The target is a bacterial Sel1 repeat family protein: MTPEQFGKQEALPAGTPPSLAAMWHDKQNDWKAAHEAAQDDDSRDGAWVHAYLHRKEGDIGNAHYWYARAGKEPYAGSLDEEWCSITAVLLNR

The starting binder is an antibody Fv, with heavy and light variable domains: VH: QVQLVQSGAEVKKPGSSVKVSCKASGGFSDDLYVSWVRQAPGQGLEYLGWITLSILKAKYNEKFKGRVTITADKSTSTAYMELSSLRSEDTAVYYCARWHVEDSPEYSKDYWGQGTMVTVSS VL: DVVMTQSPLSLPVTLGQPASISCRSSQSLLRGDGTNFLYWFQQRPGQSPRRLIYKASNRASGVPDRFSGSGSGTDFTLKISRVEAEDVGVYYCMQMLKPPHTFGQGTKLEIK

Predicted complex (target, then binder):
Amino acid sequence: MTPEQFGKQEALPAGTPPSLAAMWHDKQNDWKAAHEAAQDDDSRDGAWVHAYLHRKEGDIGNAHYWYARAGKEPYAGSLDEEWCSITAVLLNR
Amino acid sequence: QVQLVQSGAEVKKPGSSVKVSCKASGGFSDDLYVSWVRQAPGQGLEYLGWITLSILKAKYNEKFKGRVTITADKSTSTAYMELSSLRSEDTAVYYCARWHVEDSPEYSKDYWGQGTMVTVSS
Amino acid sequence: DVVMTQSPLSLPVTLGQPASISCRSSQSLLRGDGTNFLYWFQQRPGQSPRRLIYKASNRASGVPDRFSGSGSGTDFTLKISRVEAEDVGVYYCMQMLKPPHTFGQGTKLEIK
Repeated sequence: MTPEQFGKQEALPAGTPPSLAAMWHDKQNDWKAAHEAAQDDDSRDGAWVHAYLHRKEGDIGNAHYWYARAGKEPYAGSLDEEWCSITAVLLNR
Repeated sequence: QVQLVQSGAEVKKPGSSVKVSCKASGGFSDDLYVSWVRQAPGQGLEYLGWITLSILKAKYNEKFKGRVTITADKSTSTAYMELSSLRSEDTAVYYCARWHVEDSPEYSKDYWGQGTMVTVSS
Repeated sequence: DVVMTQSPLSLPVTLGQPASISCRSSQSLLRGDGTNFLYWFQQRPGQSPRRLIYKASNRASGVPDRFSGSGSGTDFTLKISRVEAEDVGVYYCMQMLKPPHTFGQGTKLEIK
């Protein structure tokens, strides 16, 4: 499944991991639901999505905190490119 | 070339509202946010808040306690700041500024509007 | 809110001499990745502000190399190695670590 196909799904399957669920909600333009889903995930993947969502909202100080917790460098490309990149990685877990 | 053009000066009475516009000639992209900053006569800069263009989510300085509303229209490349319940202390020049969500050597320059004088007097 | 305190508030300088402006924050602006969320702005008389320094020590595009930023954590400095007439104006530090983003009081640089 490609990130584009994932983002076009009308609903999330039961058992979708919280970090993937956050990326789906973000694609539906529901930043609040995305952030809530990411907050429920204590893993490095949850931290990674959390960082992206804070970059997207312009809270760059907090984004850098969460990138460091995820073991990732702050993303330098567009927000759309980052969404695709993260979603692709998470889909292959 | 990016240029931010703000609406003209306003004279307002206490208790009223003002809405200042800020149009970007280079357009709006999702990797940007727009900030609003004010400067009372002879005083320093004070941050009001910003709006991210990706999600149109605004964040505010709590000092204004819900008196400020920041919005943007991506189709017209225009951001807005509305300040309600005006007081004489709100007399200031109001600036909009455009920023990249992540600074880098390539995206390190900011762009500011020319400023809009808002005068609140009885 | 993070309180930003500048010194001096008024800075008369002779043309061609160095100038130094201090900025202190009420809490550390340093993240674990080594980034300091401290910014410097210049406002020339009658003009809009413009960015000089981002993330404590990086010159913004188009800013002359006589401007430099240094410091980390809570203490930061803007230096002008050789003041020129066009440098007259007010200089502000600003933090972007925690909303609301806050400015120092400003330092008015004048040629004496």

The site centres on target residues Arg55 to Tyr65, where two helical stretches are joined by a turn at Gly58 and Asp59. Target Trp31 and the segment from Pro74 to Leu79 lie alongside. At the start, heavy CDR-H2 covers target Trp31, Lys56 and Glu57, light CDR-L1 lies against target Ile60, Gly61, His64 and Tyr65, and heavy CDR-H1 reaches target Ser78 and Leu79.

Numbering is sequential along each chain and follows no antibody scheme. All structures and effects on binding described here are computed predictions, not laboratory measurements. Each variant is made from, and compared with, the best design so far, called the reference.

## Tyrosine at heavy 30

With tyrosine in place of heavy Asp30, the variant ranks worse than the starting design. This CDR-H1 aspartate only grazes target Leu79, and the variant has no reliable pose, so the contacts do not explain the decline.

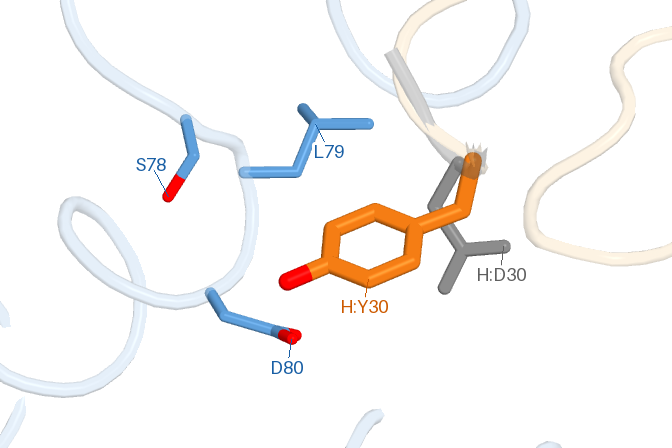
Tyrosine (orange) in place of heavy Asp30 (gray), with the variant overlaid on the reference pose near target Ser78, Leu79 and Asp80 (blue). Dashes in these pictures mark polar contacts in a single prediction; the discussion ignores those that don't recur across predictions.

## Glutamate at heavy 31

Glutamate in place of heavy Asp31 is predicted to be tolerated, ranking about level with the reference. Both acids rest against target Ser78 and hydrogen-bond to the backbone of target Leu79. The extra methylene apparently fits but adds nothing, and aspartate stays.

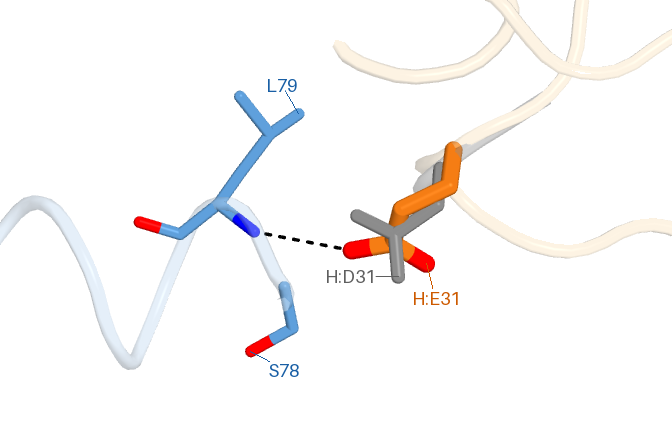
Glutamate in place of heavy Asp31, beside target Ser78 and Leu79.

## Serine at light 37

Serine in place of light Phe37 is disfavored by the calculation. The CDR-L1 phenylalanine lies over target Ile60, Gly61 and His64, whereas the variant cannot be placed with confidence. Glycine leaves the helix surface open to close packing, and a small polar serine probably covers that patch poorly.

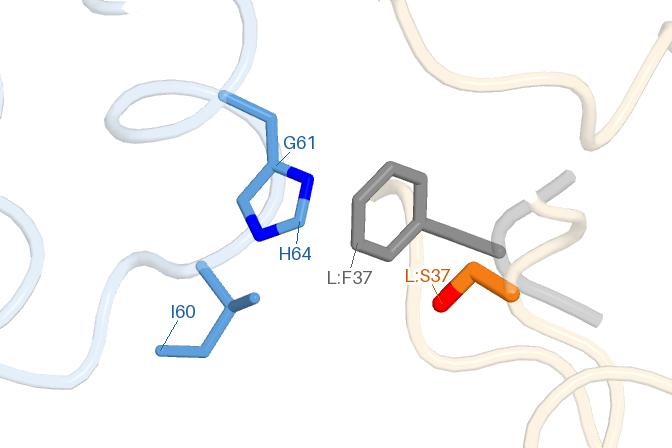
Serine in place of light Phe37, with target Ile60, Gly61 and His64.

## Valine at heavy 55

The variant with valine in place of heavy Ile55 is predicted to bind more weakly. In CDR-H2, the isoleucine nestles against target Trp31, Lys56 and Glu57. No dependable pose emerges for valine, but with one carbon fewer it may fall short of filling that space.

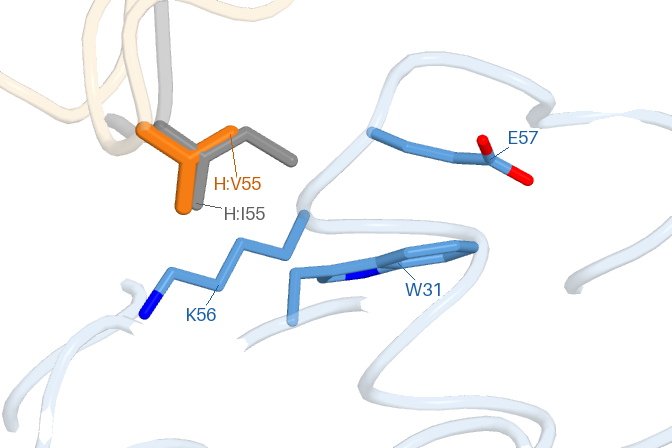
Valine in place of heavy Ile55, overlaid on the reference pose with target Trp31, Lys56 and Glu57.

## Leucine at light 39

Leucine in place of light Tyr39 is inferior by the score. This CDR-L1 tyrosine has no consistent contact with the target, and the variant's placement is uncertain. The ring might support neighbouring binder loops, but the contacts themselves offer no explanation.

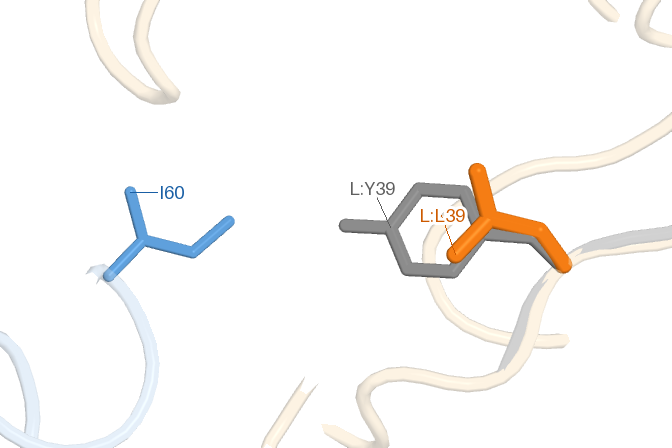
Leucine in place of light Tyr39, overlaid on the reference pose near target Ile60.

## Lysine at light 37

Putting lysine in place of light Phe37 is predicted to be damaging. No convincing arrangement replaces the ring's packing against target Ile60, Gly61 and His64. Lysine has the length that serine lacks, but burying its charge is costly, which suggests that this patch needs nonpolar cover.

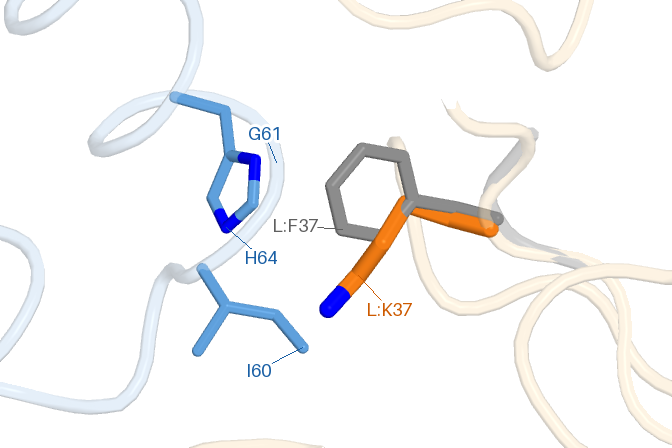
Lysine in place of light Phe37, overlaid on the reference pose with target Ile60, Gly61 and His64.

## Threonine at light 33

Threonine in place of light Asp33 ranks worse. The CDR-L1 aspartate both touches target His64 and hydrogen-bonds to it, while the variant has no trustworthy pose. A carboxylate is a good partner for a histidine ring, and threonine's neutral hydroxyl, with its shorter reach, may be a poor substitute.

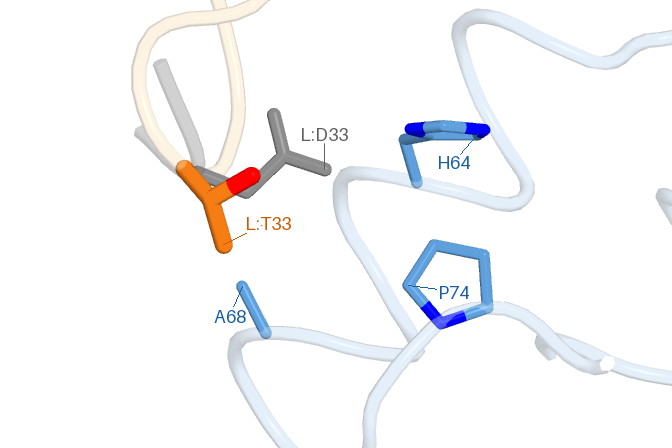
Threonine in place of light Asp33, overlaid on the reference pose with target His64, Ala68 and Pro74.

## Histidine at heavy 55

With histidine in place of heavy Ile55, binding is predicted to be weaker. Isoleucine fits against target Trp31, Lys56 and Glu57, but how the histidine variant sits is unresolved. Together with valine, this flat, polar ring suggests that the position depends on both shape and hydrophobic bulk.

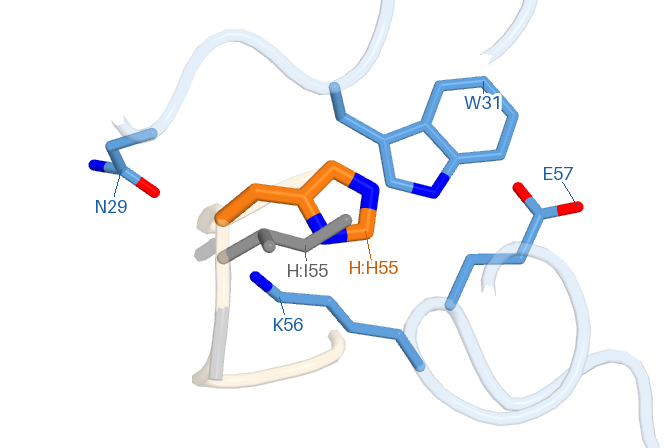
Histidine in place of heavy Ile55, among target Asn29, Trp31, Lys56 and Glu57.

## Asparagine at heavy 102

Asparagine in place of heavy Glu102 ranks far better, and this variant becomes the reference. The CDR-H3 glutamate hydrogen-bonds to target His64. Asparagine bonds instead to target Arg55 and the backbone of target Ala76, while heavy Trp50 gains contact with target Gly58. An amide can donate as well as accept hydrogen bonds, which may let it link the helix and loop in a way a carboxylate cannot.

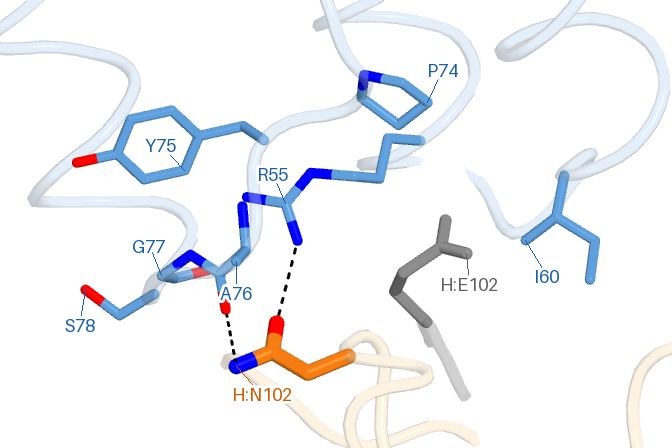
Asparagine in place of heavy Glu102, with target Arg55, Ile60 and Pro74 through Ser78.

## Leucine at heavy 30

Leucine in place of heavy Asp30 is strongly disfavored by the calculation. The variant has no reliable pose, and the aspartate's faint contact with target Leu79 cannot account for so large a drop. Since tyrosine is also disfavored, a small polar residue may help CDR-H1 hold its shape.

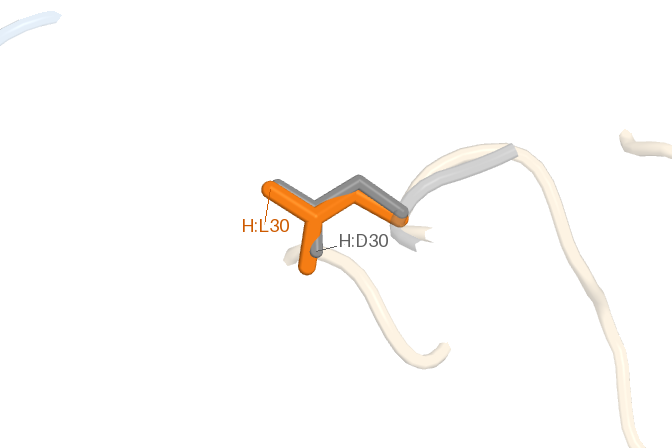
Leucine in place of heavy Asp30, overlaid on the reference pose, with no target residue near enough to draw.

## Glutamate at heavy 103, leucine at light 37

This variant combines glutamate in place of heavy Asp103 with leucine in place of light Phe37. It is predicted to bind more tightly, and both mutations enter the reference.

In CDR-H3, the aspartate has no persistent target contact, whereas the longer glutamate just reaches target Ile60 and His64. Leucine preserves the nonpolar cover of target Ile60, Gly61 and His64. Elsewhere, heavy Tyr33 now meets target Ile60, and heavy Asn102 settles against target Ala76. Neither mutation is tested alone, so the gain belongs to the pair.

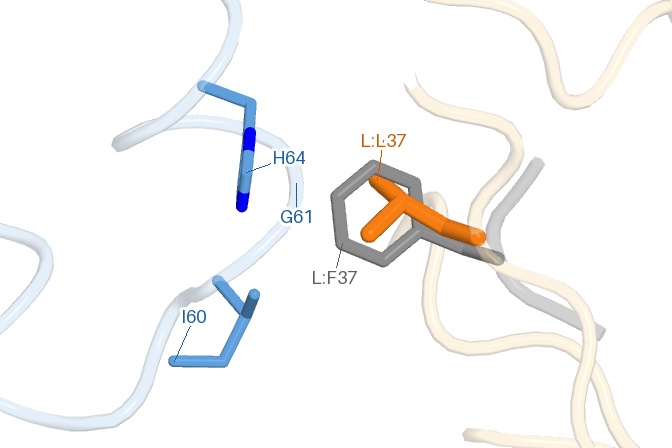
Leucine in place of light Phe37, with target Ile60, Gly61 and His64.

## Alanine at light 31

Alanine in place of light Arg31 is superior by the score and is carried forward. The CDR-L1 arginine hydrogen-bonds to the backbone of target Gly61 and lies along target His64 and Tyr65, while alanine touches only His64. Heavy Trp99 gains contact with target Ile60 as light Met96 loses it, and light Leu37 parts from target His64.

The mutated position thus does better with fewer contacts. Perhaps a long, flexible, charged side chain costs more to hold here than its interactions repay.

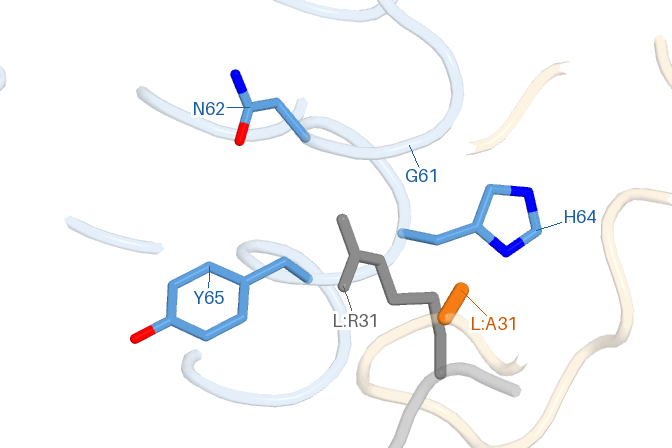
Alanine in place of light Arg31, near target Gly61, Asn62, His64 and Tyr65.

## Proline at heavy 50

Proline in place of heavy Trp50 ranks worse. The CDR-H2 tryptophan hydrogen-bonds to the backbone of target Glu57 and covers target Gly58. Proline, which has neither an NH donor nor a broad aromatic face, makes no lasting contact. The disturbance appears to spread, as heavy Lys57 leaves target Trp31, heavy Trp99 leaves target Ile60, and the backbone of heavy Val101 loses its hydrogen bond to target Arg55.

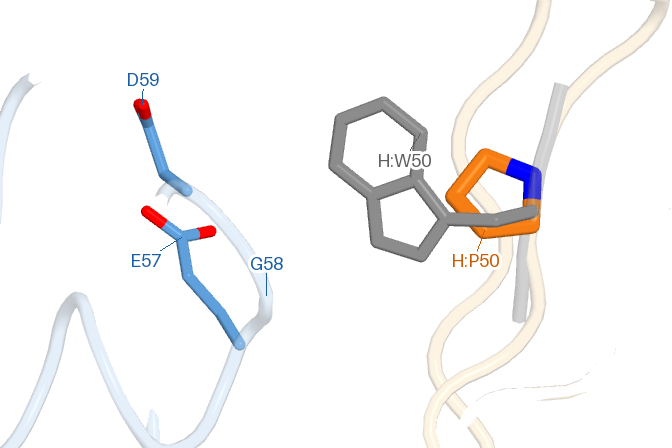
Proline in place of heavy Trp50, with target Glu57, Gly58 and Asp59.

## Glutamate at heavy 31, serine at heavy 50

Glutamate in place of heavy Asp31, together with serine in place of heavy Trp50, is predicted to be very damaging. Glutamate keeps the aspartate's contacts and adds packing against target Leu79, but serine retains neither of the tryptophan's links to target Glu57 and Gly58. Heavy Tyr33 loses its hold on target Arg55 and Gly58, and heavy Trp99 on target Ile60. A hydrogen bond from heavy Asn102 to the target Ala76 backbone and contact between light Met96 and target Ile60 do not compensate.

The earlier single mutations point to loss of tryptophan as the likelier cause, though this variant does not isolate it.

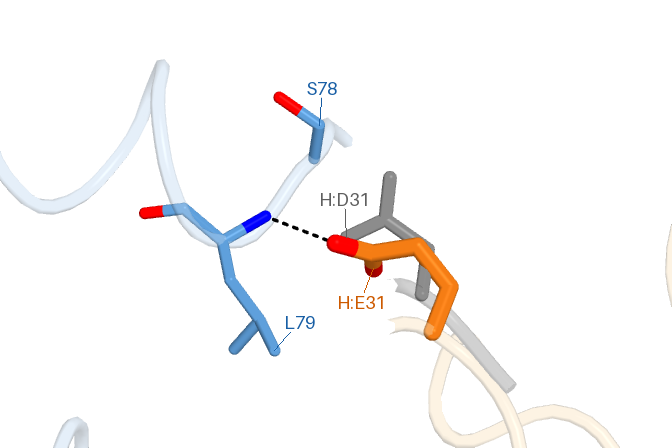
Glutamate in place of heavy Asp31, next to target Ser78 and Leu79.

## Tryptophan at light 37

With tryptophan in place of light Leu37, the variant is predicted to bind much more weakly. Leucine here touches only target Ile60, while tryptophan also reaches target Gly61 and His64. Light Met96 and Leu97 gain contact with target Ile60 and Gly61 respectively, and heavy Asn102 bonds to the target Ala76 backbone.

However, heavy Lys57 loses its salt bridge with target Glu57, and the heavy Val101 backbone its hydrogen bond to target Arg55. The bulky ring may enlarge the local contact at the expense of the heavy chain's fit.

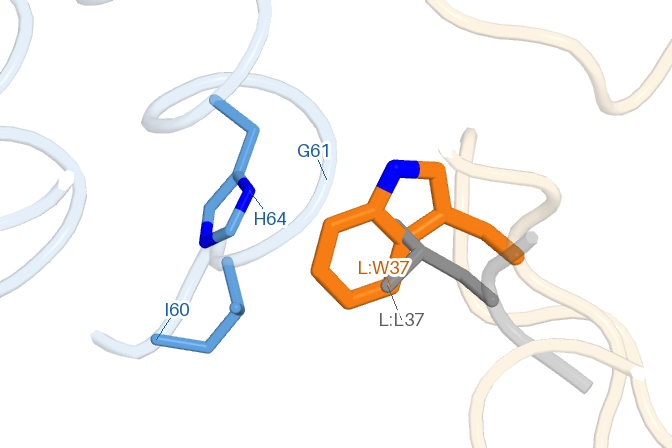
Tryptophan in place of light Leu37, with target Ile60, Gly61 and His64.

## Tyrosine at heavy 31, threonine at light 33

Tyrosine in place of heavy Asp31, paired with threonine in place of light Asp33, ranks far worse. The binder shifts on the target. Tyrosine gives up target Ser78 and Leu79 and merely brushes target Arg69, while threonine loses the hydrogen bond and packing with target His64. Heavy Asn102 and Glu103 also stop resting against target Ala76 and His64, respectively. Both aspartates plausibly help set the orientation, but their shares of the loss cannot be separated.

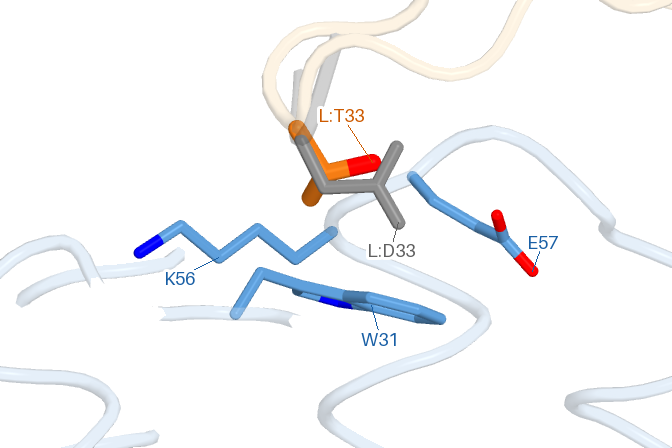
Threonine in place of light Asp33, with the reference binder overlaid on the new pose and target Trp31, Lys56 and Glu57 drawn.

## The resulting design and what the target favors

The best design carries asparagine in place of heavy Glu102, glutamate in place of heavy Asp103, alanine in place of light Arg31 and leucine in place of light Phe37. It ranks far better than the start, and its interface is predicted with confidence.

Its sequence is: VH: QVQLVQSGAEVKKPGSSVKVSCKASGGFSDDLYVSWVRQAPGQGLEYLGWITLSILKAKYNEKFKGRVTITADKSTSTAYMELSSLRSEDTAVYYCARWHVNESPEYSKDYWGQGTMVTVSS VL: DVVMTQSPLSLPVTLGQPASISCRSSQSLLAGDGTNLLYWFQQRPGQSPRRLIYKASNRASGVPDRFSGSGSGTDFTLKISRVEAEDVGVYYCMQMLKPPHTFGQGTKLEIK

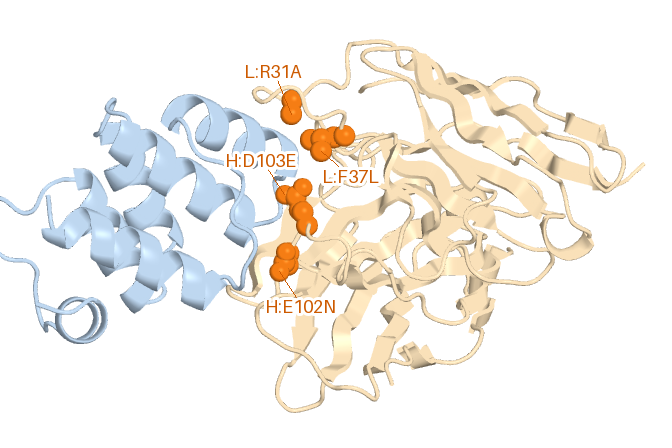
The whole final complex, with the target pale blue, the binder pale orange and the side chains that differ from the start as orange spheres.

Around target Lys56 to Gly58, the predictions favor tryptophan at heavy 50, which offers a flat face and a hydrogen-bond donor, and isoleucine at heavy 55, which also meets target Trp31. Heavy Lys57 and Lys59 form salt bridges with target Glu57, while heavy Tyr33 and the heavy Val101 backbone hydrogen-bond to target Arg55, although no variant tests these binder positions.

Along target Ala76 to Leu79, they favor an acid at heavy 31 and asparagine over glutamate at heavy 102. In the final model that asparagine rests against target Ala76 without its earlier hydrogen bonds, so its compact size or neutrality may be what matters.

On the target helix bearing Ile60 and His64, they favor a moderately sized hydrophobic residue at light 37, which shares target Ile60 with heavy Trp99, and alanine over arginine at light 31. Light Asp33 and heavy Glu103 supply acidic partners for target His64, though the glutamate is assessed only together with light Leu37.

The predictions argue against small polar, charged or oversized residues at light 37, valine or histidine at heavy 55, and giving up heavy Trp50 or light Asp33. They also favor keeping heavy Asp30 and light Tyr39, despite their having little or no target contact. Added contact at one position appears worthwhile only when the rest of the interface stays seated.